# Shaping a Nanobody to a Charged Helix on an HPr Domain-Containing Protein

A helix lined with glutamate and arginine poses an awkward chemical problem. Its charged groups are well served by water, so a binder that covers them must supply polar partners in return, while also fitting the hydrocarbon parts of those long side chains. Here the helix belongs to an HPr domain-containing protein from Desulfosarcina, and the binder is a nanobody (VHH).

Target sequence: MEIVQGEHHCPLPNPQPSGIKNDMKPAQTITLRIVNTLGLHARSAAQLAKVAGRAKGGVWIQKNGDRADATSLLDILTLACPQGTEITVSIDDEADLETLERMAELIRSGFGE

Starting nanobody: QVQLQESGGGLVQPGGSLRLSCAASGFNISDYTMSWVRQAPGEGREWVSRIGAILGSTYYADSVKGRFTIARDNVKNTLYLLMDSLKSDDTAVYYCARVNMAGYSLKDIDYWGQGTQVTVSS

Residues are numbered sequentially along each chain, without an antibody numbering scheme. Every edit is in the nanobody, whose binding loops are CDR1, CDR2 and CDR3. Each candidate is built from and compared with the current lead, the best design so far. All structures and outcomes come from computational predictions of the interface, and none is measured.

1. T33Y replaces a CDR1 threonine that hydrogen bonds to target Arg102 and Glu105 and rests against the arginine. Given this edit, the candidate is expected to fall short of the starting design in binding the target. No reliable placement emerges for the complex. A tyrosine ring may be too long to put its hydroxyl where threonine's sits, and Thr33 stays.

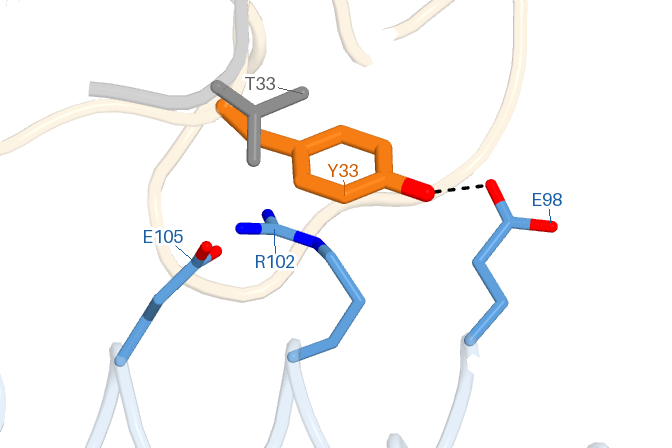
T33Y is shown with the old side chain in gray, the new one in orange, and target Glu98, Arg102 and Glu105 in blue. Each close-up shows one of several predicted models, with close polar atoms joined by dashes; the description keeps to bonds found in a majority of the models.

2. S57N alters a CDR2 serine that lies against target Leu97 and Glu101 and hydrogen bonds to the glutamate through both backbone and side chain. Predicted binding after the edit is far worse than that of the current lead. The binding geometry is uncertain, but a plausible reason is that the small hydroxyl fits beside the carboxylate in a way that a larger amide cannot.

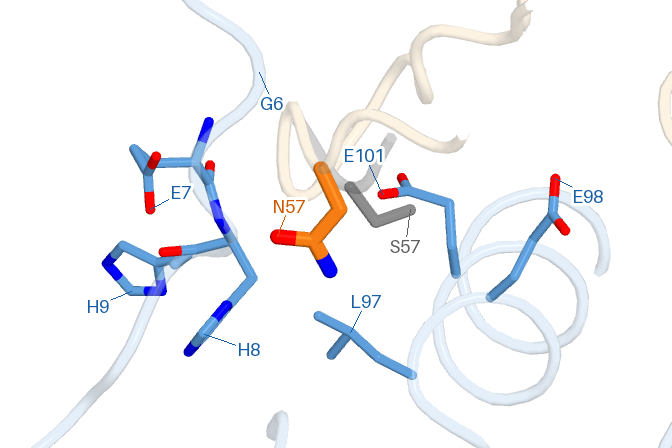
S57N is overlaid on the earlier pose, near target Leu97, Glu98 and Glu101.

3. Y104N removes a CDR3 ring that lies against target Arg54 and Arg102 and whose hydroxyl bonds to target Thr99. In this nanobody, the edit is predicted to reduce binding sharply, and the model yields no dependable arrangement of the chains. An aromatic face is a good partner for arginine, and asparagine probably offers too little surface to replace it.

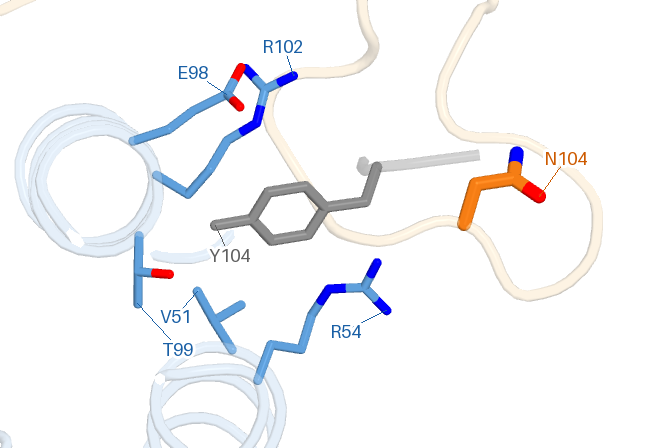
Y104N is superimposed on the earlier pose, with target Arg54, Thr99 and Arg102.

4. I54K changes a CDR2 isoleucine that nestles against target Ala104, Glu105 and Arg108 while its backbone bonds to target Glu101. Once lysine is in place, the nanobody is expected to bind far more loosely. Its position on the target cannot be trusted. Although glutamates are nearby, lysine gives up a branched hydrophobic shape and may bring positive charge too close to target Arg108.

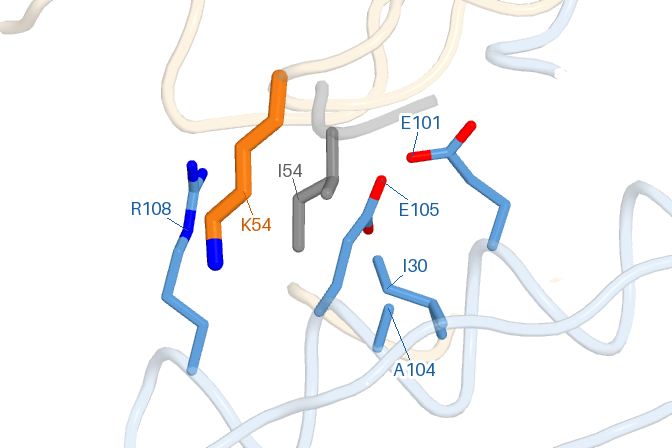
I54K is laid onto the earlier pose, beside target Ala104, Glu105 and Arg108.

5. G56R+S57R puts arginines at adjacent CDR2 positions. Both original residues make backbone hydrogen bonds to target Glu101, and the serine adds its hydroxyl bond and its contact with target Leu97. The pair likely makes the nanobody a far looser binder than the current lead. No clear binding mode results. Long side chains may disrupt the turn around the glutamate despite their complementary charge, though the two edits cannot be judged separately.

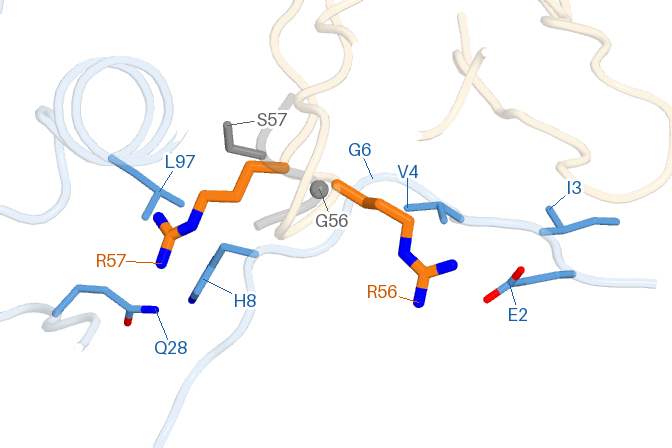
G56R+S57R is overlaid on the earlier pose, near target Val4, Gln28 and Leu97.

6. M101P replaces a CDR3 methionine that touches target Ser109. With this edit, the candidate is expected to surpass the current lead in binding the target. Proline keeps that contact and also meets target Glu105. Its compact ring may fit the helix better while restricting the motion of the loop. M101P is carried forward.

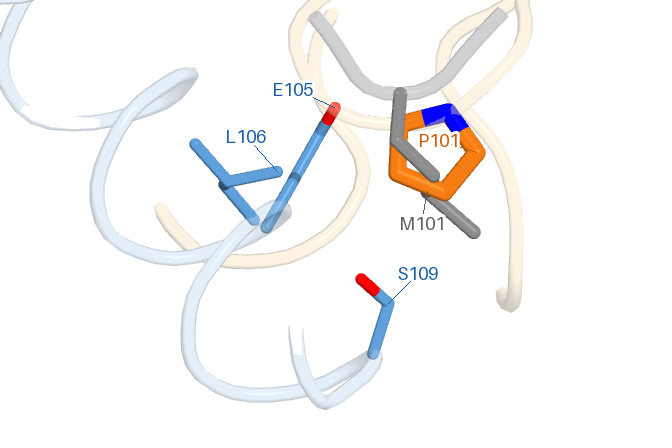
M101P appears with target Glu105, Leu106 and Ser109.

7. T33D returns to the CDR1 threonine that bridges target Arg102 and Glu105. Modelled binding after this edit is far worse than that of the current lead, and the complex has no reliable geometry. Aspartate could pair with the arginine, but it would also face the glutamate. Together with T33Y, this suggests that the position suits a small, neutral hydrogen-bonding group.

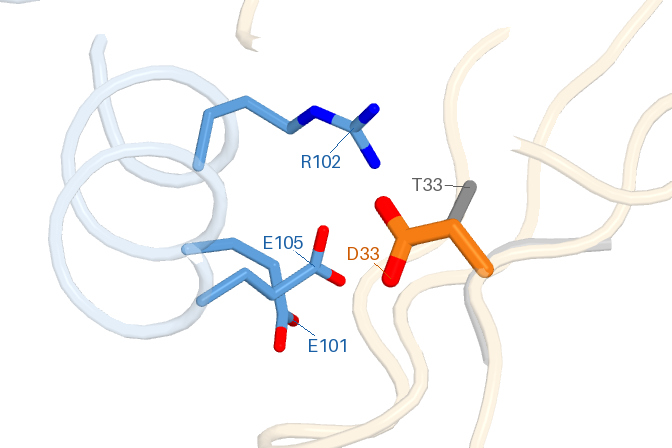
T33D is superimposed on the earlier pose, beside target Glu101, Arg102 and Glu105.

8. S57E substitutes an acid for the CDR2 serine that touches target Leu97 and bonds to target Glu101. In this nanobody, the edit greatly reduces predicted binding. New contacts cannot be assigned with confidence. Repulsion between carboxylates may contribute, but neutral asparagine also fares badly here, so loss of the small hydroxyl side chain is the likelier common cause.

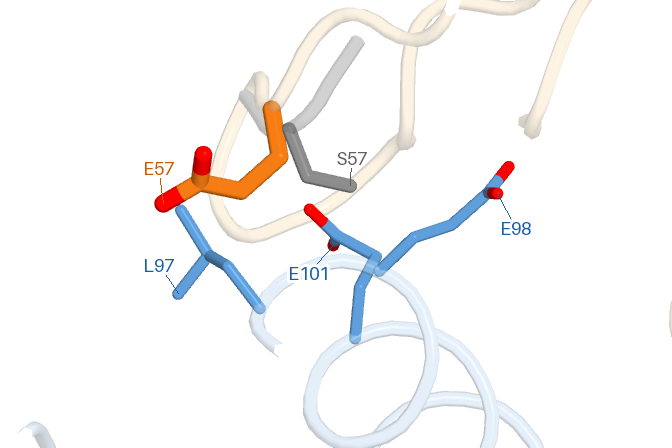
S57E is laid onto the earlier pose, with target Leu97, Glu98 and Glu101.

9. Y59R replaces a CDR2 tyrosine that only grazes target Glu98. Once arginine is installed, the nanobody is predicted to bind more loosely. The arginine does form a salt bridge with Glu98. Elsewhere, binder Ala53 gains contact with target Glu105, while binder Ser57 loses its packing against target Glu101. The ion pair may not repay the cost of shedding water and removing the ring, and Tyr59 stays.

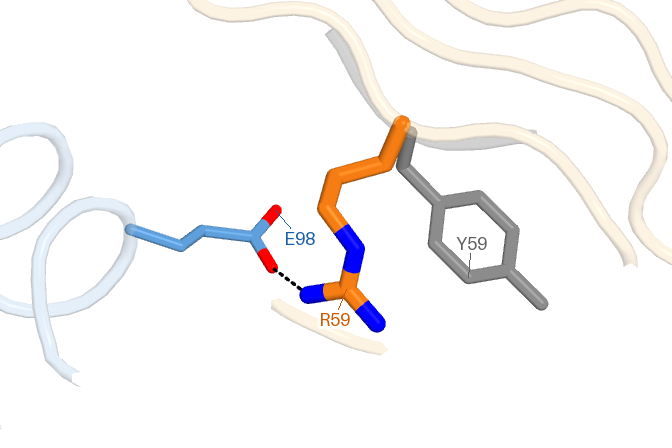
Y59R is shown near target Glu98, with the old binder laid onto the new pose.

10. G52M+P101L changes a CDR2 glycine that scarcely reaches target Glu101 and Glu105, along with the CDR3 proline resting on target Glu105 and Ser109. Together these edits likely make a far looser binder than the current lead. Methionine covers target Glu98, Glu101 and Arg102, leucine keeps proline's partners, and binder Asp31 gains a salt bridge to target Arg108. However, binder Thr33 loses its hold on target Arg102. That loss or a less constrained CDR3 could outweigh the gains, but neither edit can be blamed alone.

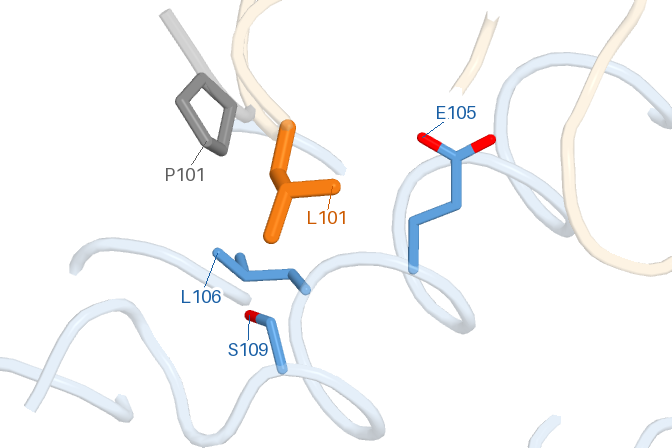
The P101L edit appears with target Glu105, Leu106 and Ser109.

11. D31F alters a CDR1 aspartate whose backbone hydrogen bonds to target Arg108. Given this edit, the candidate is expected to roughly equal the current lead in binding the target. Phenylalanine keeps the bond, which needs no particular side chain and may explain the tolerance. Elsewhere, binder Thr33, Ala53 and Ile54 gain contacts while Leu55 and Ser57 lose some. The edit is not retained.

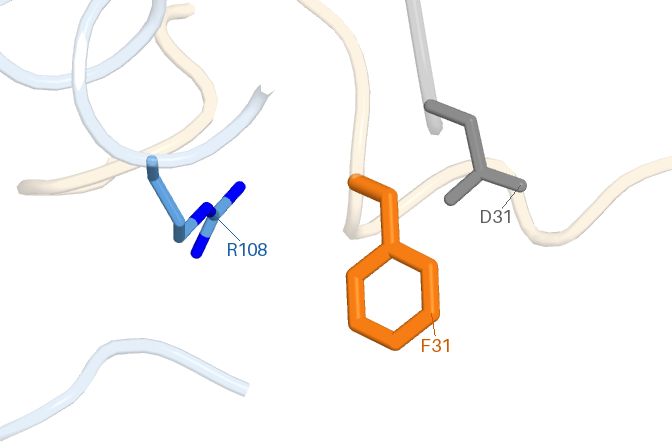
D31F is shown beside target Arg108.

12. Y59N puts a small amide in place of the CDR2 tyrosine at the edge of target Glu98. Computed binding after the edit is worse than that of the current lead. Asparagine hydrogen bonds to Glu98, but binder Ser57 no longer packs against target Glu101, and binder Tyr104 loses its bond to target Thr99. As with Y59R, a new polar contact accompanies a poorer result, suggesting that the ring helps support the surrounding interface.

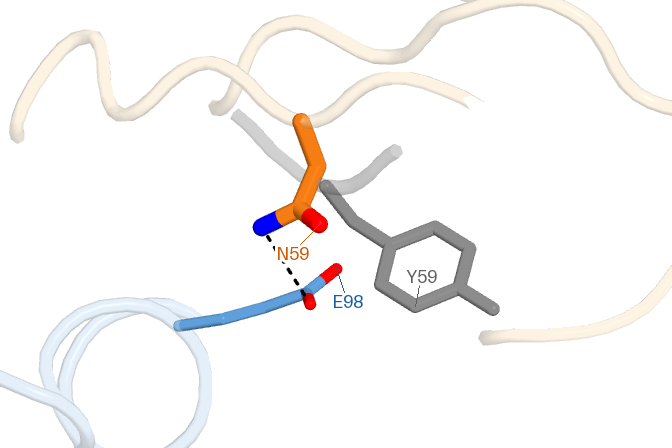
Y59N appears next to target Glu98.

13. G52L adds a branched hydrocarbon where the CDR2 glycine makes only glancing contact with target Glu101 and Glu105. In this nanobody, the edit leaves predicted binding about the same. Leucine lies across target Glu98, Glu101 and Arg102, and binder Thr33 gains a backbone bond to target Glu105. Among the losses are the bond from binder Ile54 to target Glu101 and the contact of binder Leu55 with target Leu100. There is evidently room here, but gains and losses seem to cancel, and the current lead stands.

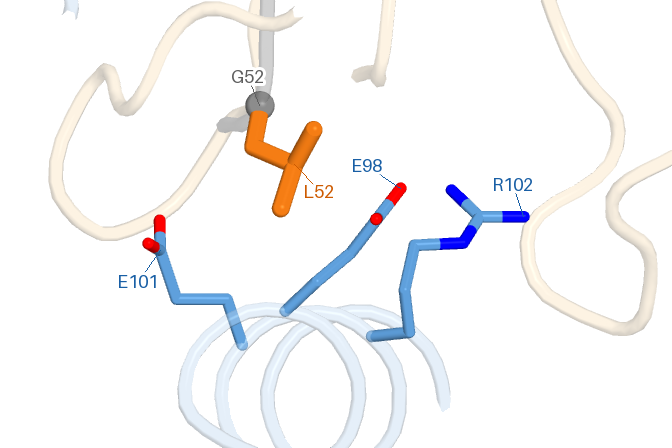
G52L is shown with target Glu98, Glu101 and Arg102, the old binder superimposed on the new pose.

14. Y59K+V99W replaces the CDR2 tyrosine that brushes target Glu98 and a CDR3 valine with no consistent target contact. Once both edits are made, the nanobody is expected to bind far more loosely. Lysine forms a salt bridge with target Glu98, while tryptophan hardly reaches target Arg102. Binder Ser57 and Tyr104 lose the same contacts as with Y59N. Removing the tyrosine and crowding CDR3 may both contribute, in unknown proportions.

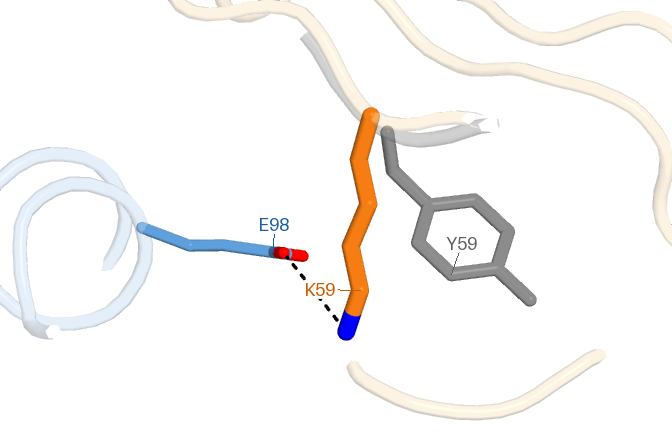
The Y59K edit is shown near target Glu98, with the old binder overlaid on the new pose.

15. G52Y places a phenol ring at the CDR2 glycine that lightly touches target Glu101 and Glu105. The edit likely makes the nanobody a tighter binder than the current lead. Tyrosine covers target Glu98, Glu101 and Arg102, as leucine does, and also hydrogen bonds to Glu98 and Arg102. Binder Thr33 lets go of that arginine, but its backbone and binder Tyr104 both gain bonds to target Glu105. The contrast with leucine suggests that filling this space pays when the covered charges receive a polar partner. G52Y joins M101P in the current lead.

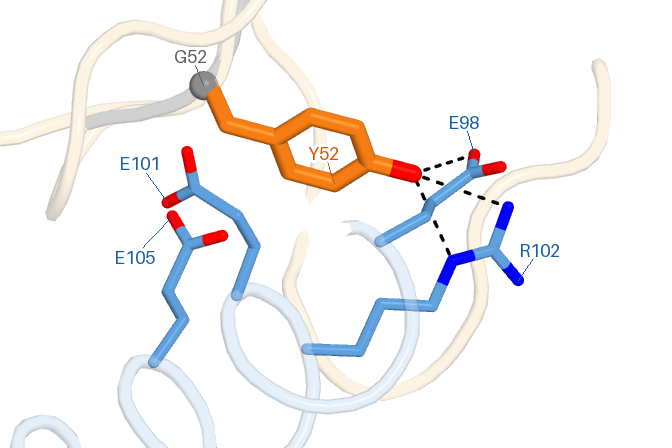
G52Y appears among target Glu98, Glu101, Arg102 and Glu105, with the old binder laid onto the new pose.

16. T58S+A102L changes a CDR2 threonine and a CDR3 alanine, neither of which keeps regular contact with the target in the current lead. Given these edits, the candidate is expected to surpass that lead in binding. Serine likewise makes no lasting contact, whereas leucine reaches target Phe111 and Gly112 in the loop beyond the helix. Added hydrophobic contact is a plausible explanation, although neither edit is tested alone. Both are carried forward.

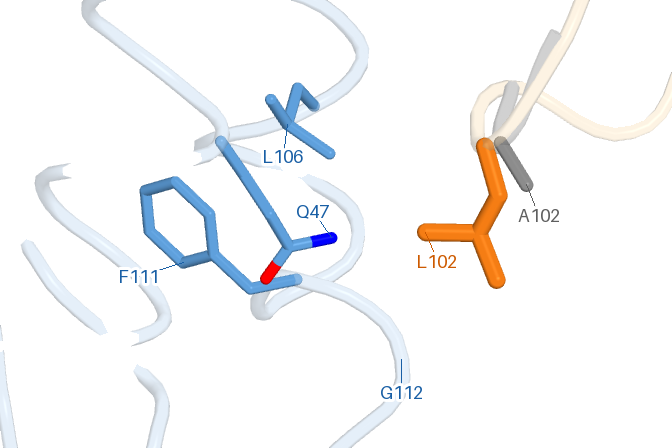
The A102L edit is shown with target Gln47, Leu106, Phe111 and Gly112.

17. Y104Q replaces the CDR3 tyrosine, which now rests on target Arg102 and hydrogen bonds to target Glu105. Predicted binding after the edit is far worse than that of the current lead. The nanobody shifts on the target, with glutamine touching target Lys50 and bonding to target Arg54. Other contacts form, but binder Tyr52 loses its bond to target Arg102. Both amides tried here fare badly, which suggests that the aromatic ring helps seat the binder. Tyr104 stays.

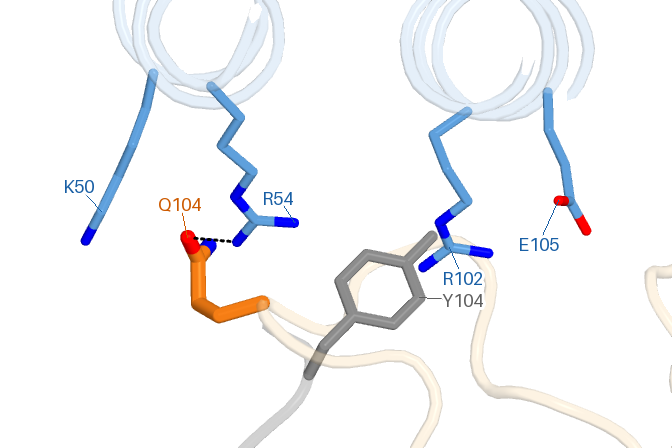
Y104Q appears with target Lys50, Arg54, Arg102 and Glu105.

The best design overall is candidate 16, which carries G52Y+T58S+M101P+A102L. It is predicted to bind far better than the starting nanobody, and its interface is modelled with confidence.

Final nanobody: QVQLQESGGGLVQPGGSLRLSCAASGFNISDYTMSWVRQAPGEGREWVSRIYAILGSSYYADSVKGRFTIARDNVKNTLYLLMDSLKSDDTAVYYCARVNPLGYSLKDIDYWGQGTQVTVSS

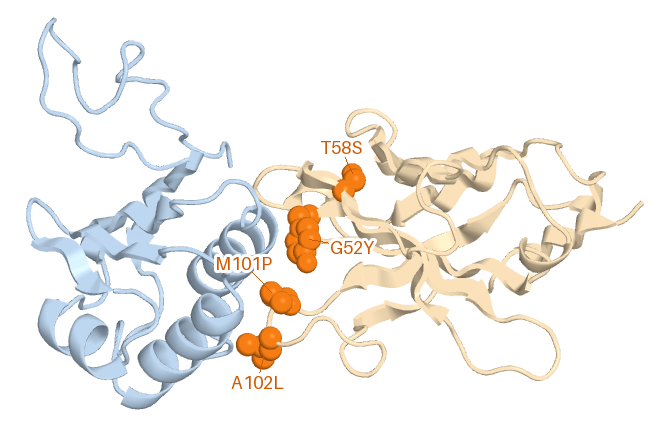
The final complex is shown with the target in pale blue, the binder in pale orange, and the side chains that differ from the start as orange spheres.

Against this target, the predictions favor a binder that meets the charged helix largely with neutral hydrogen-bonding groups and close packing. The backbone of binder residues 54 to 57 surrounds target Glu101, with a branched hydrophobic side chain preferred at Ile54 and a small hydroxyl at Ser57. Binder Thr33 offers another small hydroxyl to target Glu105. Tyrosines at binder positions 52 and 104 both lie against target Arg102 while bonding to neighboring glutamates, and binder Tyr59 flanks target Glu98, which also pairs with binder Arg50. In CDR3, the predictions favor proline at 101 and, in company with T58S, a leucine at 102 that reaches target Phe111. Binder position 31, which acts through its backbone, appears more forgiving.

The predictions disfavor enlarging or charging binder positions 33 and 57, putting lysine at 54, and trading the rings at 59 and 104 for amides or, at 59, for basic side chains. Despite the target's glutamates, every candidate that introduces lysine or arginine is predicted to bind worse, even when a salt bridge forms. A new contact seems most useful when it fits the surface and preserves the hydrogen bonds around target Glu101.